The target is a thiamine-binding protein domain-containing protein from Bacteroidota, possibly just one domain of it: MEKQVTAEMSFFPVQTGDYKSEINKAIEIIRGFNLEYKIGLLSTTVRGDQTLIFKMVYKVFSSMDEQCKFVLSVKYSNLPL

The starting binder is an antibody Fv, with a heavy chain (HC) and a light chain (LC): VH: EVQLLESGGGLVQPGGSLRLSCAASGFTFSDSDMSWVRQAPGKGLEWVSAISLSGRLTYYADSVKGRFTISRDNSKNTLYLQMNSLRAEDTAVYYCVKKDNVLGSDDPDDIESWGRGTTVTVSS VL: QSVLTQPPSVSEAPGQRVTIACSGSSSIIGYYPVSWYQQLPGKAPTLLIYYNDRRPSGVSDRFSGSKSGTSASLAISGLQSEDEADYYCAARDDSTESFVFGGGTKVTVL

The two are predicted to dock like this:
Amino acid sequence: MEKQVTAEMSFFPVQTGDYKSEINKAIEIIRGFNLEYKIGLLSTTVRGDQTLIFKMVYKVFSSMDEQCKFVLSVKYSNLPL
Amino acid sequence: EVQLLESGGGLVQPGGSLRLSCAASGFTFSDSDMSWVRQAPGKGLEWVSAISLSGRLTYYADSVKGRFTISRDNSKNTLYLQMNSLRAEDTAVYYCVKKDNVLGSDDPDDIESWGRGTTVTVSS
Amino acid sequence: QSVLTQPPSVSEAPGQRVTIACSGSSSIIGYYPVSWYQQLPGKAPTLLIYYNDRRPSGVSDRFSGSKSGTSASLAISGLQSEDEADYYCAARDDSTESFVFGGGTKVTVL
């Protein structure tokens, strides 16, 4: 059995006037992992294998680090859905 | 109901070009990632290309890189595949695929939908 | 390159159970969710299983999926003549930033 993890991610661009564009870039990176996701008003929830979830979060941070200043908040859970 | 209708297939000579279209309806097109999958006669499925919901990110199979270009026009609800420098091995049925993975849904329309395909034949 | 490997064919009598293996590398099946597709003769493929073991609404519970390590499996219980089709596994391949299909398995009902 793979180890399933849920991540609730909130990406907050700061010091930019075009924050929606930066949020959309982050969302498109998340979607590229082909994992189950739900986009809410304030956060995106993603569920998948533990290794892949942490890899995805790293990719979002490292890719967006070259784009803007931001705060990325992540809650991880090993609870079943 | 999600509907995906491919068009633009036909007979073309090697080295020629063709542009495939996929008209989408029954969902918010700009909220979905899209892809192309092909199947040569008597063969299995082969993923060809994918594009993110805004068109910012594109991906290609090695077999088509540099020859094919995926694009989308969200104002027209249409996905495209421009195919250049066509070869005999590009002969296939080309399927338009809508890909979403909505957490908590078991509705096929929230997960993955396929068109009926359009046939491309590359032959002298 | 890592490829998803499936047996080319399997067959069984009506009412029996068949399983189709899909083997890959840890960089594909070990981490990424596996989907399965049914392609009836002359038809476009349709999604049968997603996220390793889930069924979309409308798919019979005679179909089940599983994944362990670098192998995934599709099982068809209570085999019926309408199950004669080609079946494909698929998953994301990070090494090529692409999606890959297995070679397909033809199921024959004897």

Residues are numbered sequentially along each chain, not by an antibody scheme. Every structure and binding outcome here comes from computation, and none is measured.

The site spans a helix and the neighboring loop and strand. HC CDR-H2 gathers around target Glu28, while CDR-H1 and CDR-H3 meet target Arg31, and CDR-H3 also pairs with the backbone of target Tyr37. The LC covers target Gly32, Phe33, Leu35, Glu36, Thr51, Leu52 and Lys55. Each mutant is compared with the parent, meaning the best design so far.

Problem: Is predicted binding lower or higher after HC Asp31Phe and HC Asp33Glu?

Solution: Lower. In the parent, HC Asp31 makes a backbone hydrogen bond to target Arg31, and HC Asp33 forms a salt bridge with it. The mutant cannot be placed reliably, so its contacts are unknown. A bulky ring or a longer acid might disturb this arrangement, but the two are not tested separately.

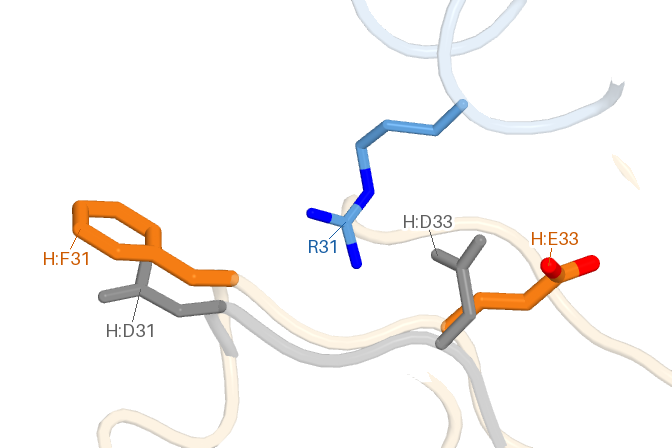
HC Asp31Phe and Asp33Glu near target Arg31, with old side chains gray, new ones orange and target residues blue. Dashes in these pictures mark polar contacts in a single prediction; a bond that most other predictions lack is treated as absent in the text.

Problem: Is HC Ser32Gly likely to be harmful to binding?

Solution: No, likely neutral. Serine and glycine both only graze target Arg31, so the hydroxyl seems to contribute little. HC Asp100 gains packing against target Tyr37, but the parent stays.

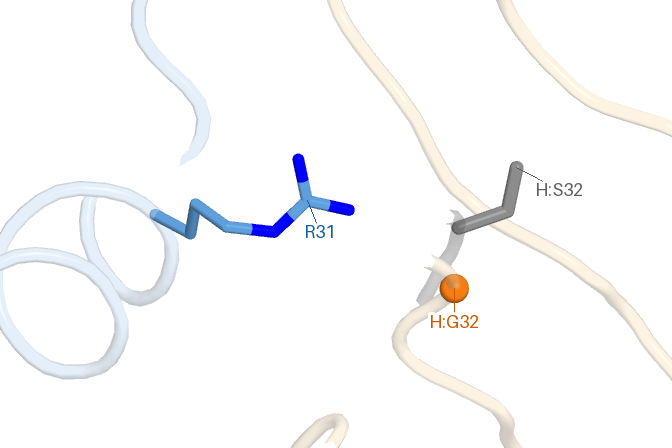
HC Ser32Gly beside target Arg31.

Problem: Classify the HC Ser52Glu, LC Arg92Phe mutant by its predicted effect on affinity.

Solution: Affinity-reducing. HC Ser52 hydrogen-bonds to target Glu28, while LC Arg92 bonds to the backbone of target Gly32 and rests on Phe33. The mutant has no trustworthy pose. Glutamate would plausibly repel target Glu28, and phenylalanine has no side-chain donor, so either could be responsible.

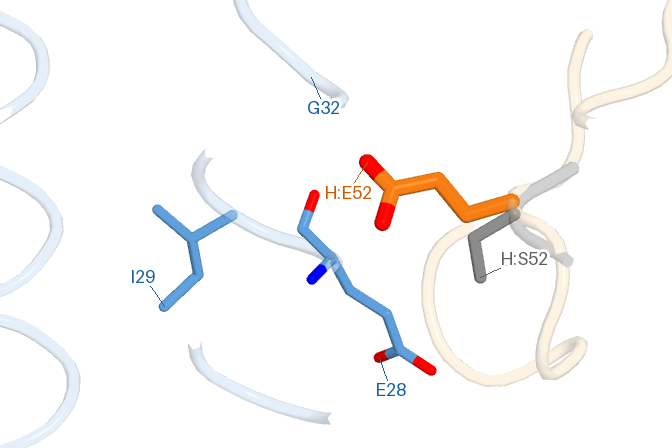
HC Ser52Glu with target Glu28, Ile29 and Gly32.

Problem: Do HC Asp31Arg and HC Leu53Thr make a better binder in the prediction?

Solution: Yes, they do. HC residue 31 keeps its backbone bond to target Arg31 despite the charge reversal. HC Leu53 simply lay against target Glu28 and Arg31, whereas threonine hydrogen-bonds to Glu28 and still touches Arg31. A hydroxyl suits a carboxylate, though its share of the gain is not isolated. Both mutations enter the parent.

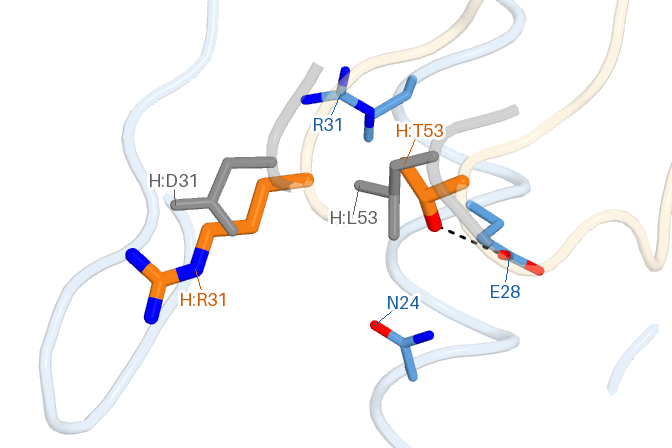
HC Leu53Thr and Asp31Arg with target Asn24, Glu28 and Arg31.

Problem: Is modelled binding lower or higher after HC Arg56Ser?

Solution: Lower. The arginine lies along target Lys25, bonds to its backbone and forms a salt bridge with Glu28. Serine offers only a hydrogen bond to target Glu28 and is probably too short to cover this stretch of helix.

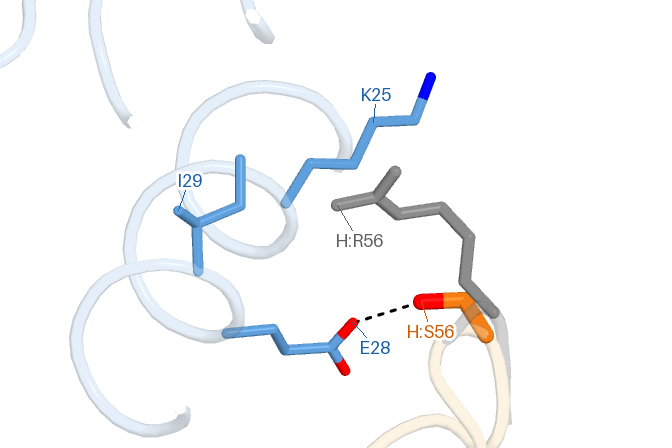
HC Arg56Ser with target Lys25, Glu28 and Ile29.

Problem: Are LC Tyr31Arg and LC Tyr32Gln likely to harm binding?

Solution: No, likely beneficial. LC residue 31 shifts its packing from target Thr51 and Leu52 to Asp49 and Thr51, bringing a positive charge near an acid. LC Gln32 only brushes target Leu52, which the tyrosine pressed against. LC Pro33, Arg92 and Asp94 gain packing on target Leu35, Asn34 and Leu52 respectively, so the LC may sit more snugly overall. The pair shares the credit and is carried forward.

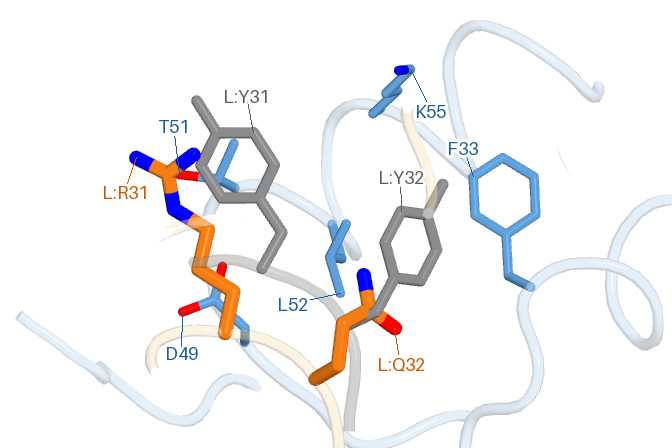
LC Tyr31Arg and Tyr32Gln with target Asp49, Thr51 and Leu52.

Problem: Is HC Arg56Tyr predicted to be affinity-enhancing, affinity-reducing or neutral?

Solution: Affinity-enhancing. Tyrosine gives up the salt bridge to target Glu28 and the bond to the Lys25 backbone, but spreads across Lys25, Glu28 and Ile29. HC Thr53 also gains a backbone hydrogen bond to target Glu28. Together with the serine result, this suggests that covering the helix matters more here than pairing charges. HC Tyr56 joins the parent.

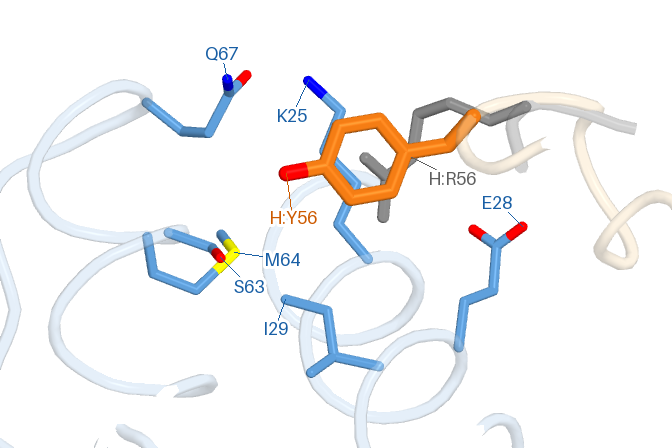
HC Arg56Tyr with target Lys25, Glu28, Ile29 and Gln67.

Problem: Is HC Ile111Gly expected to make a better binder?

Solution: Yes, and it is kept. Neither residue has a lasting contact with the target, so the effect is presumably indirect, perhaps through the shape or flexibility of CDR-H3. HC Leu103 moves its packing from target Tyr37 to Asn34 and Leu35, HC Tyr56 reaches target Gln67, and HC Asp100 loses its salt bridge to target Arg31. These shifts do not clearly explain the gain.

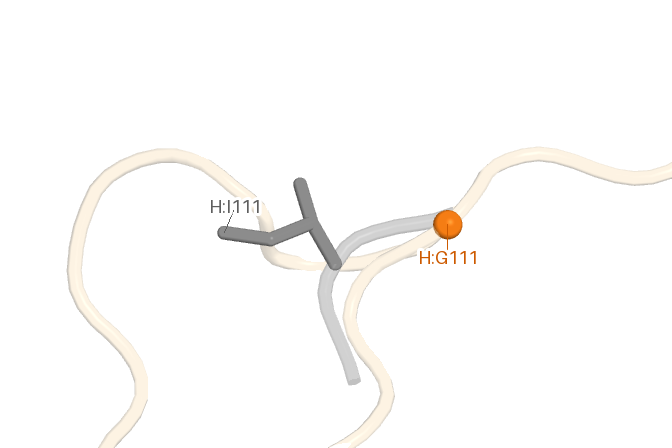
HC Ile111Gly, with no target residue near enough to draw.

Problem: Is computed binding lower or higher after HC Tyr56Ser and HC Leu103Ile?

Solution: Much lower. Serine replaces the ring's packing on target Lys25, Ile29 and Gln67 with a hydrogen bond to Glu28. HC Ile103 lies on target Glu36 and Tyr37 instead of Asn34 and Leu35, without the backbone bond to Tyr37. LC Tyr51 loses its bond to the target Glu36 backbone, and LC Arg92 its packing on target Gly32. The earlier serine result makes HC position 56 a suspect, but isoleucine may contribute.

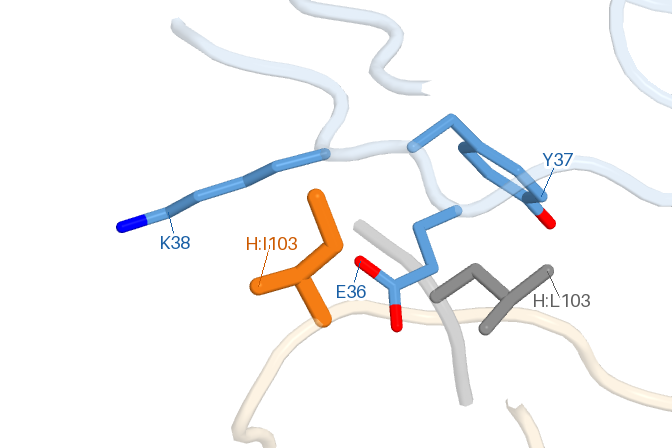
HC Leu103Ile with target Glu36, Tyr37 and Lys38, the old binder overlaid on the new pose.

Problem: Is HC Ser54Tyr likely to be harmful to binding?

Solution: Yes, likely harmful. The serine bonds to target Glu28 through both backbone and side chain. Tyrosine keeps the backbone bond and leans on target Asn24 and Glu28, but loses the side-chain bond. HC Tyr56 gains a backbone bond to target Glu28 as HC Thr53 loses its own, and HC Leu103 leaves target Leu35. A small hydroxyl seems to fit this cluster better than a ring.

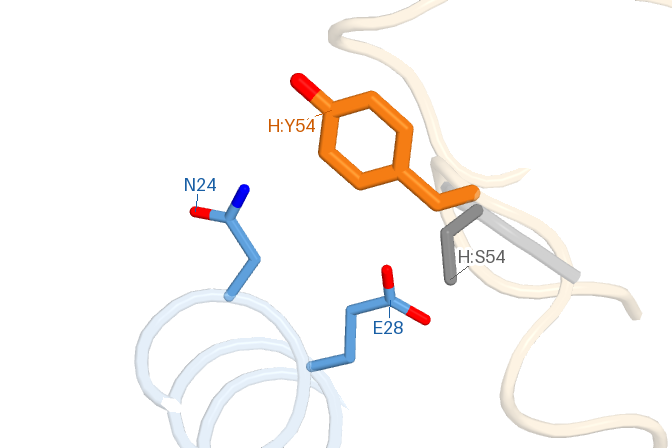
HC Ser54Tyr with target Asn24 and Glu28.

Problem: Classify the predicted effect of HC Asn101Leu with LC Arg92Lys on affinity.

Solution: Affinity-reducing. HC Asn101 rests on target Arg31 and hydrogen-bonds to Tyr37, while leucine holds no stable contact. LC Lys92 keeps the bond to the target Gly32 backbone but lacks arginine's packing along Gly32, Phe33 and Asn34. LC Arg31 also loses the salt bridge it makes with target Asp49 in this parent. Both mutations shed contacts, and either may account for the drop.

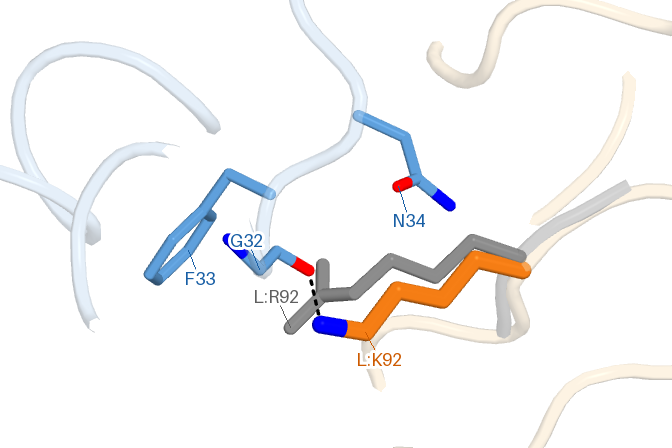
LC Arg92Lys with target Gly32, Phe33 and Asn34.

Problem: Does LC Arg31His make a better binder in the model?

Solution: No, it is about the same, and the parent stays. Histidine keeps the packing on target Asp49, Thr51 and Leu52, with a hydrogen bond to Asp49 in place of the salt bridge. LC Gln32 settles onto target Leu52, while HC Thr53 loses a bond to target Glu28 and LC Tyr51 its packing on target Glu36. A full positive charge appears unnecessary.

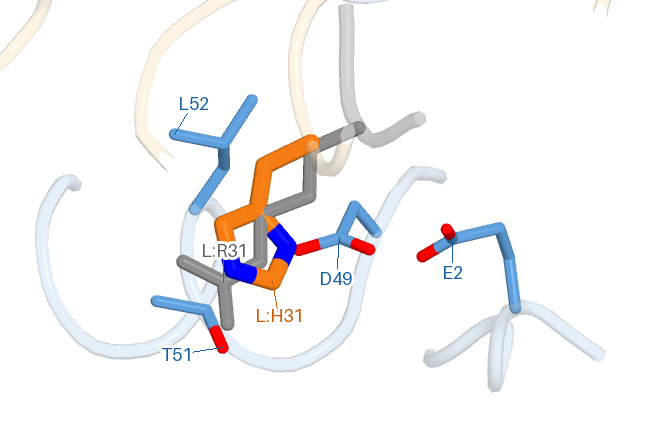
LC Arg31His with target Asp49, Thr51 and Leu52.

Problem: Is predicted binding lower or higher after HC Leu103Lys?

Solution: Neither; essentially the same, so leucine stays. Lysine trades packing on target Asn34 and Leu35 for Glu36 and Tyr37, and the backbone bond to Tyr37 goes. Its long hydrocarbon stem may stand in for leucine. Isoleucine shifted similarly, which points further toward HC Tyr56Ser as the cause of that earlier drop.

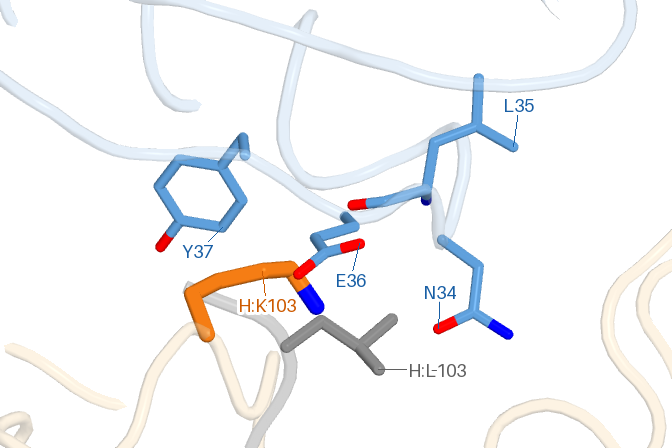
HC Leu103Lys with target Asn34, Leu35, Glu36 and Tyr37.

Problem: Is LC Arg31Ile likely to be harmful to binding?

Solution: No, likely neutral, and it is not adopted. Isoleucine cannot form the salt bridge, yet still covers target Asp49, Thr51 and Leu52. LC Gln32 gains packing on target Leu52, and HC Leu103 on target Glu36. As with histidine, filling this patch seems to be enough.

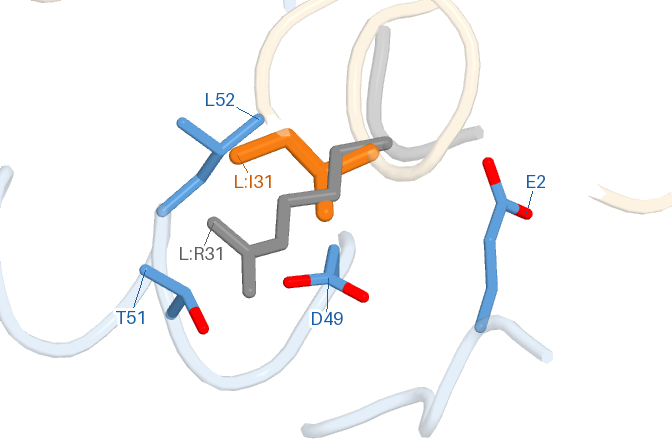
LC Arg31Ile with target Asp49, Thr51 and Leu52.

Problem: Is the HC Asp106Leu, LC Gly30Ile mutant predicted to enhance, reduce or leave affinity unchanged?

Solution: It is neutral, and the parent stays. HC residue 106 makes no persistent contact in either form. LC Gly30 hardly reaches target Glu2, whereas isoleucine packs against Met1 and Glu2. HC Leu103 meanwhile loses its backbone bond to target Tyr37. The added contact at the target's N-terminus may be worth little, or may be offset.

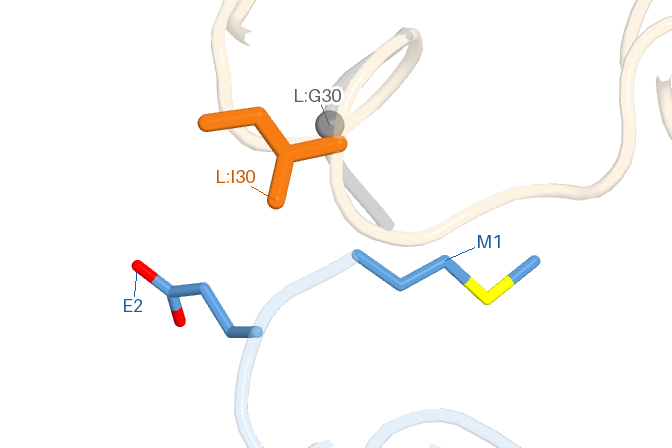
LC Gly30Ile with target Met1 and Glu2.

Problem: Are HC Tyr56Arg and LC Arg31Tyr expected to make a better binder?

Solution: No, a much worse one. Both restore starting residues. HC Arg56 regains the salt bridge to target Glu28 and touches Lys25, but leaves Ile29 and Gln67. LC Tyr31 lies on target Asp49 and Leu52, without Thr51 or the salt bridge. HC Thr53 loses its backbone bond to target Glu28, and HC Leu103 slips from target Asn34 and Leu35 to Glu36. Arginine already trailed tyrosine at HC position 56, though the LC mutation may add to the loss.

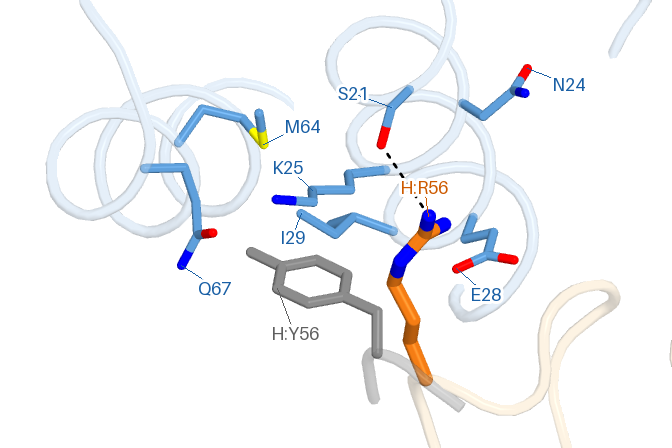
HC Tyr56Arg with target Lys25, Glu28, Ile29 and Gln67.

Problem: Is modelled binding lower or higher after HC Tyr56Glu and HC Tyr59Trp?

Solution: Much lower. Glutamate only skims target Lys25 and Glu28, abandoning the ring's packing and putting an acid near an acid. HC Trp59 presses on target Gly32, which the tyrosine scarcely reached, while LC Arg92 loses its packing there. HC Thr53 again loses its backbone bond to target Glu28. Losing HC Tyr56 fits the earlier pattern, but crowding by tryptophan could also matter.

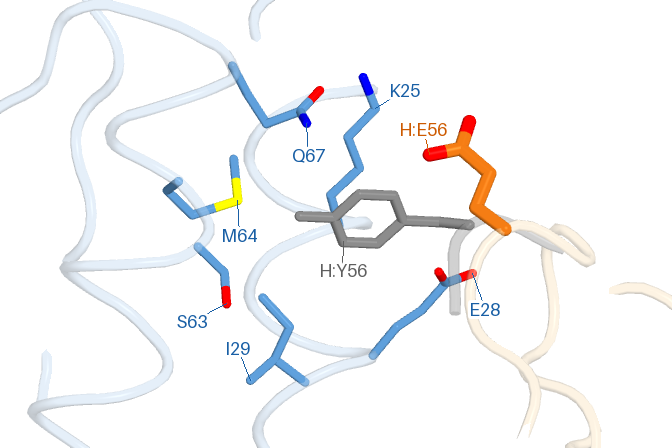
HC Tyr56Glu with target Lys25, Glu28, Ile29 and Gln67.

The best design overall carries HC Asp31Arg, Leu53Thr, Arg56Tyr and Ile111Gly with LC Tyr31Arg and Tyr32Gln. It is predicted to bind far better than the start, with a confidently modelled interface.

Its sequence is: VH: EVQLLESGGGLVQPGGSLRLSCAASGFTFSRSDMSWVRQAPGKGLEWVSAISTSGYLTYYADSVKGRFTISRDNSKNTLYLQMNSLRAEDTAVYYCVKKDNVLGSDDPDDGESWGRGTTVTVSS VL: QSVLTQPPSVSEAPGQRVTIACSGSSSIIGRQPVSWYQQLPGKAPTLLIYYNDRRPSGVSDRFSGSKSGTSASLAISGLQSEDEADYYCAARDDSTESFVFGGGTKVTVL

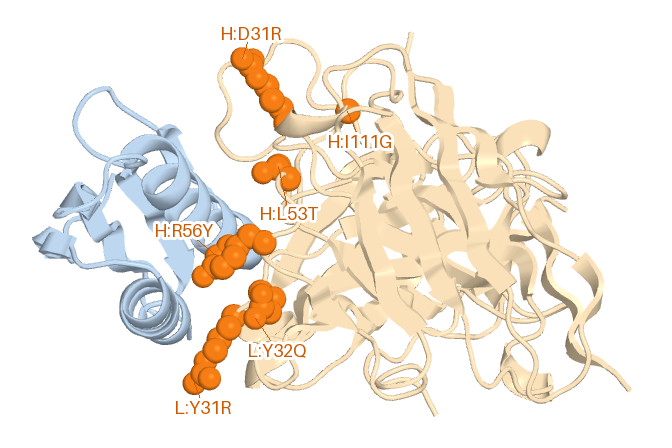
The final complex, target pale blue and binder pale orange, with side chains that differ from the start as orange spheres.

For this target, the predictions favor small hydroxyl side chains at HC positions 52, 53 and 54 around target Glu28, and a broad ring at HC position 56 over target Lys25, Ile29 and Gln67. They favor keeping HC Asp33 and Asn101 at target Arg31, and LC Arg92 along target Gly32 to Asn34, although these are only mutated in pairs. Glycine beats isoleucine at HC position 111, away from the contact surface.

LC position 31 accepts arginine, histidine or isoleucine over target Asp49, Thr51 and Leu52, and HC position 103 accepts leucine or lysine. Salt bridges from LC Arg54, Asp94 and Glu97 to target Glu36, Lys55 and Lys59 complete the modelled interface but are untested. The predictions argue against replacing HC Tyr56 with a short or charged residue, putting a ring at HC position 54 and, more tentatively, bringing acids close to target Glu28.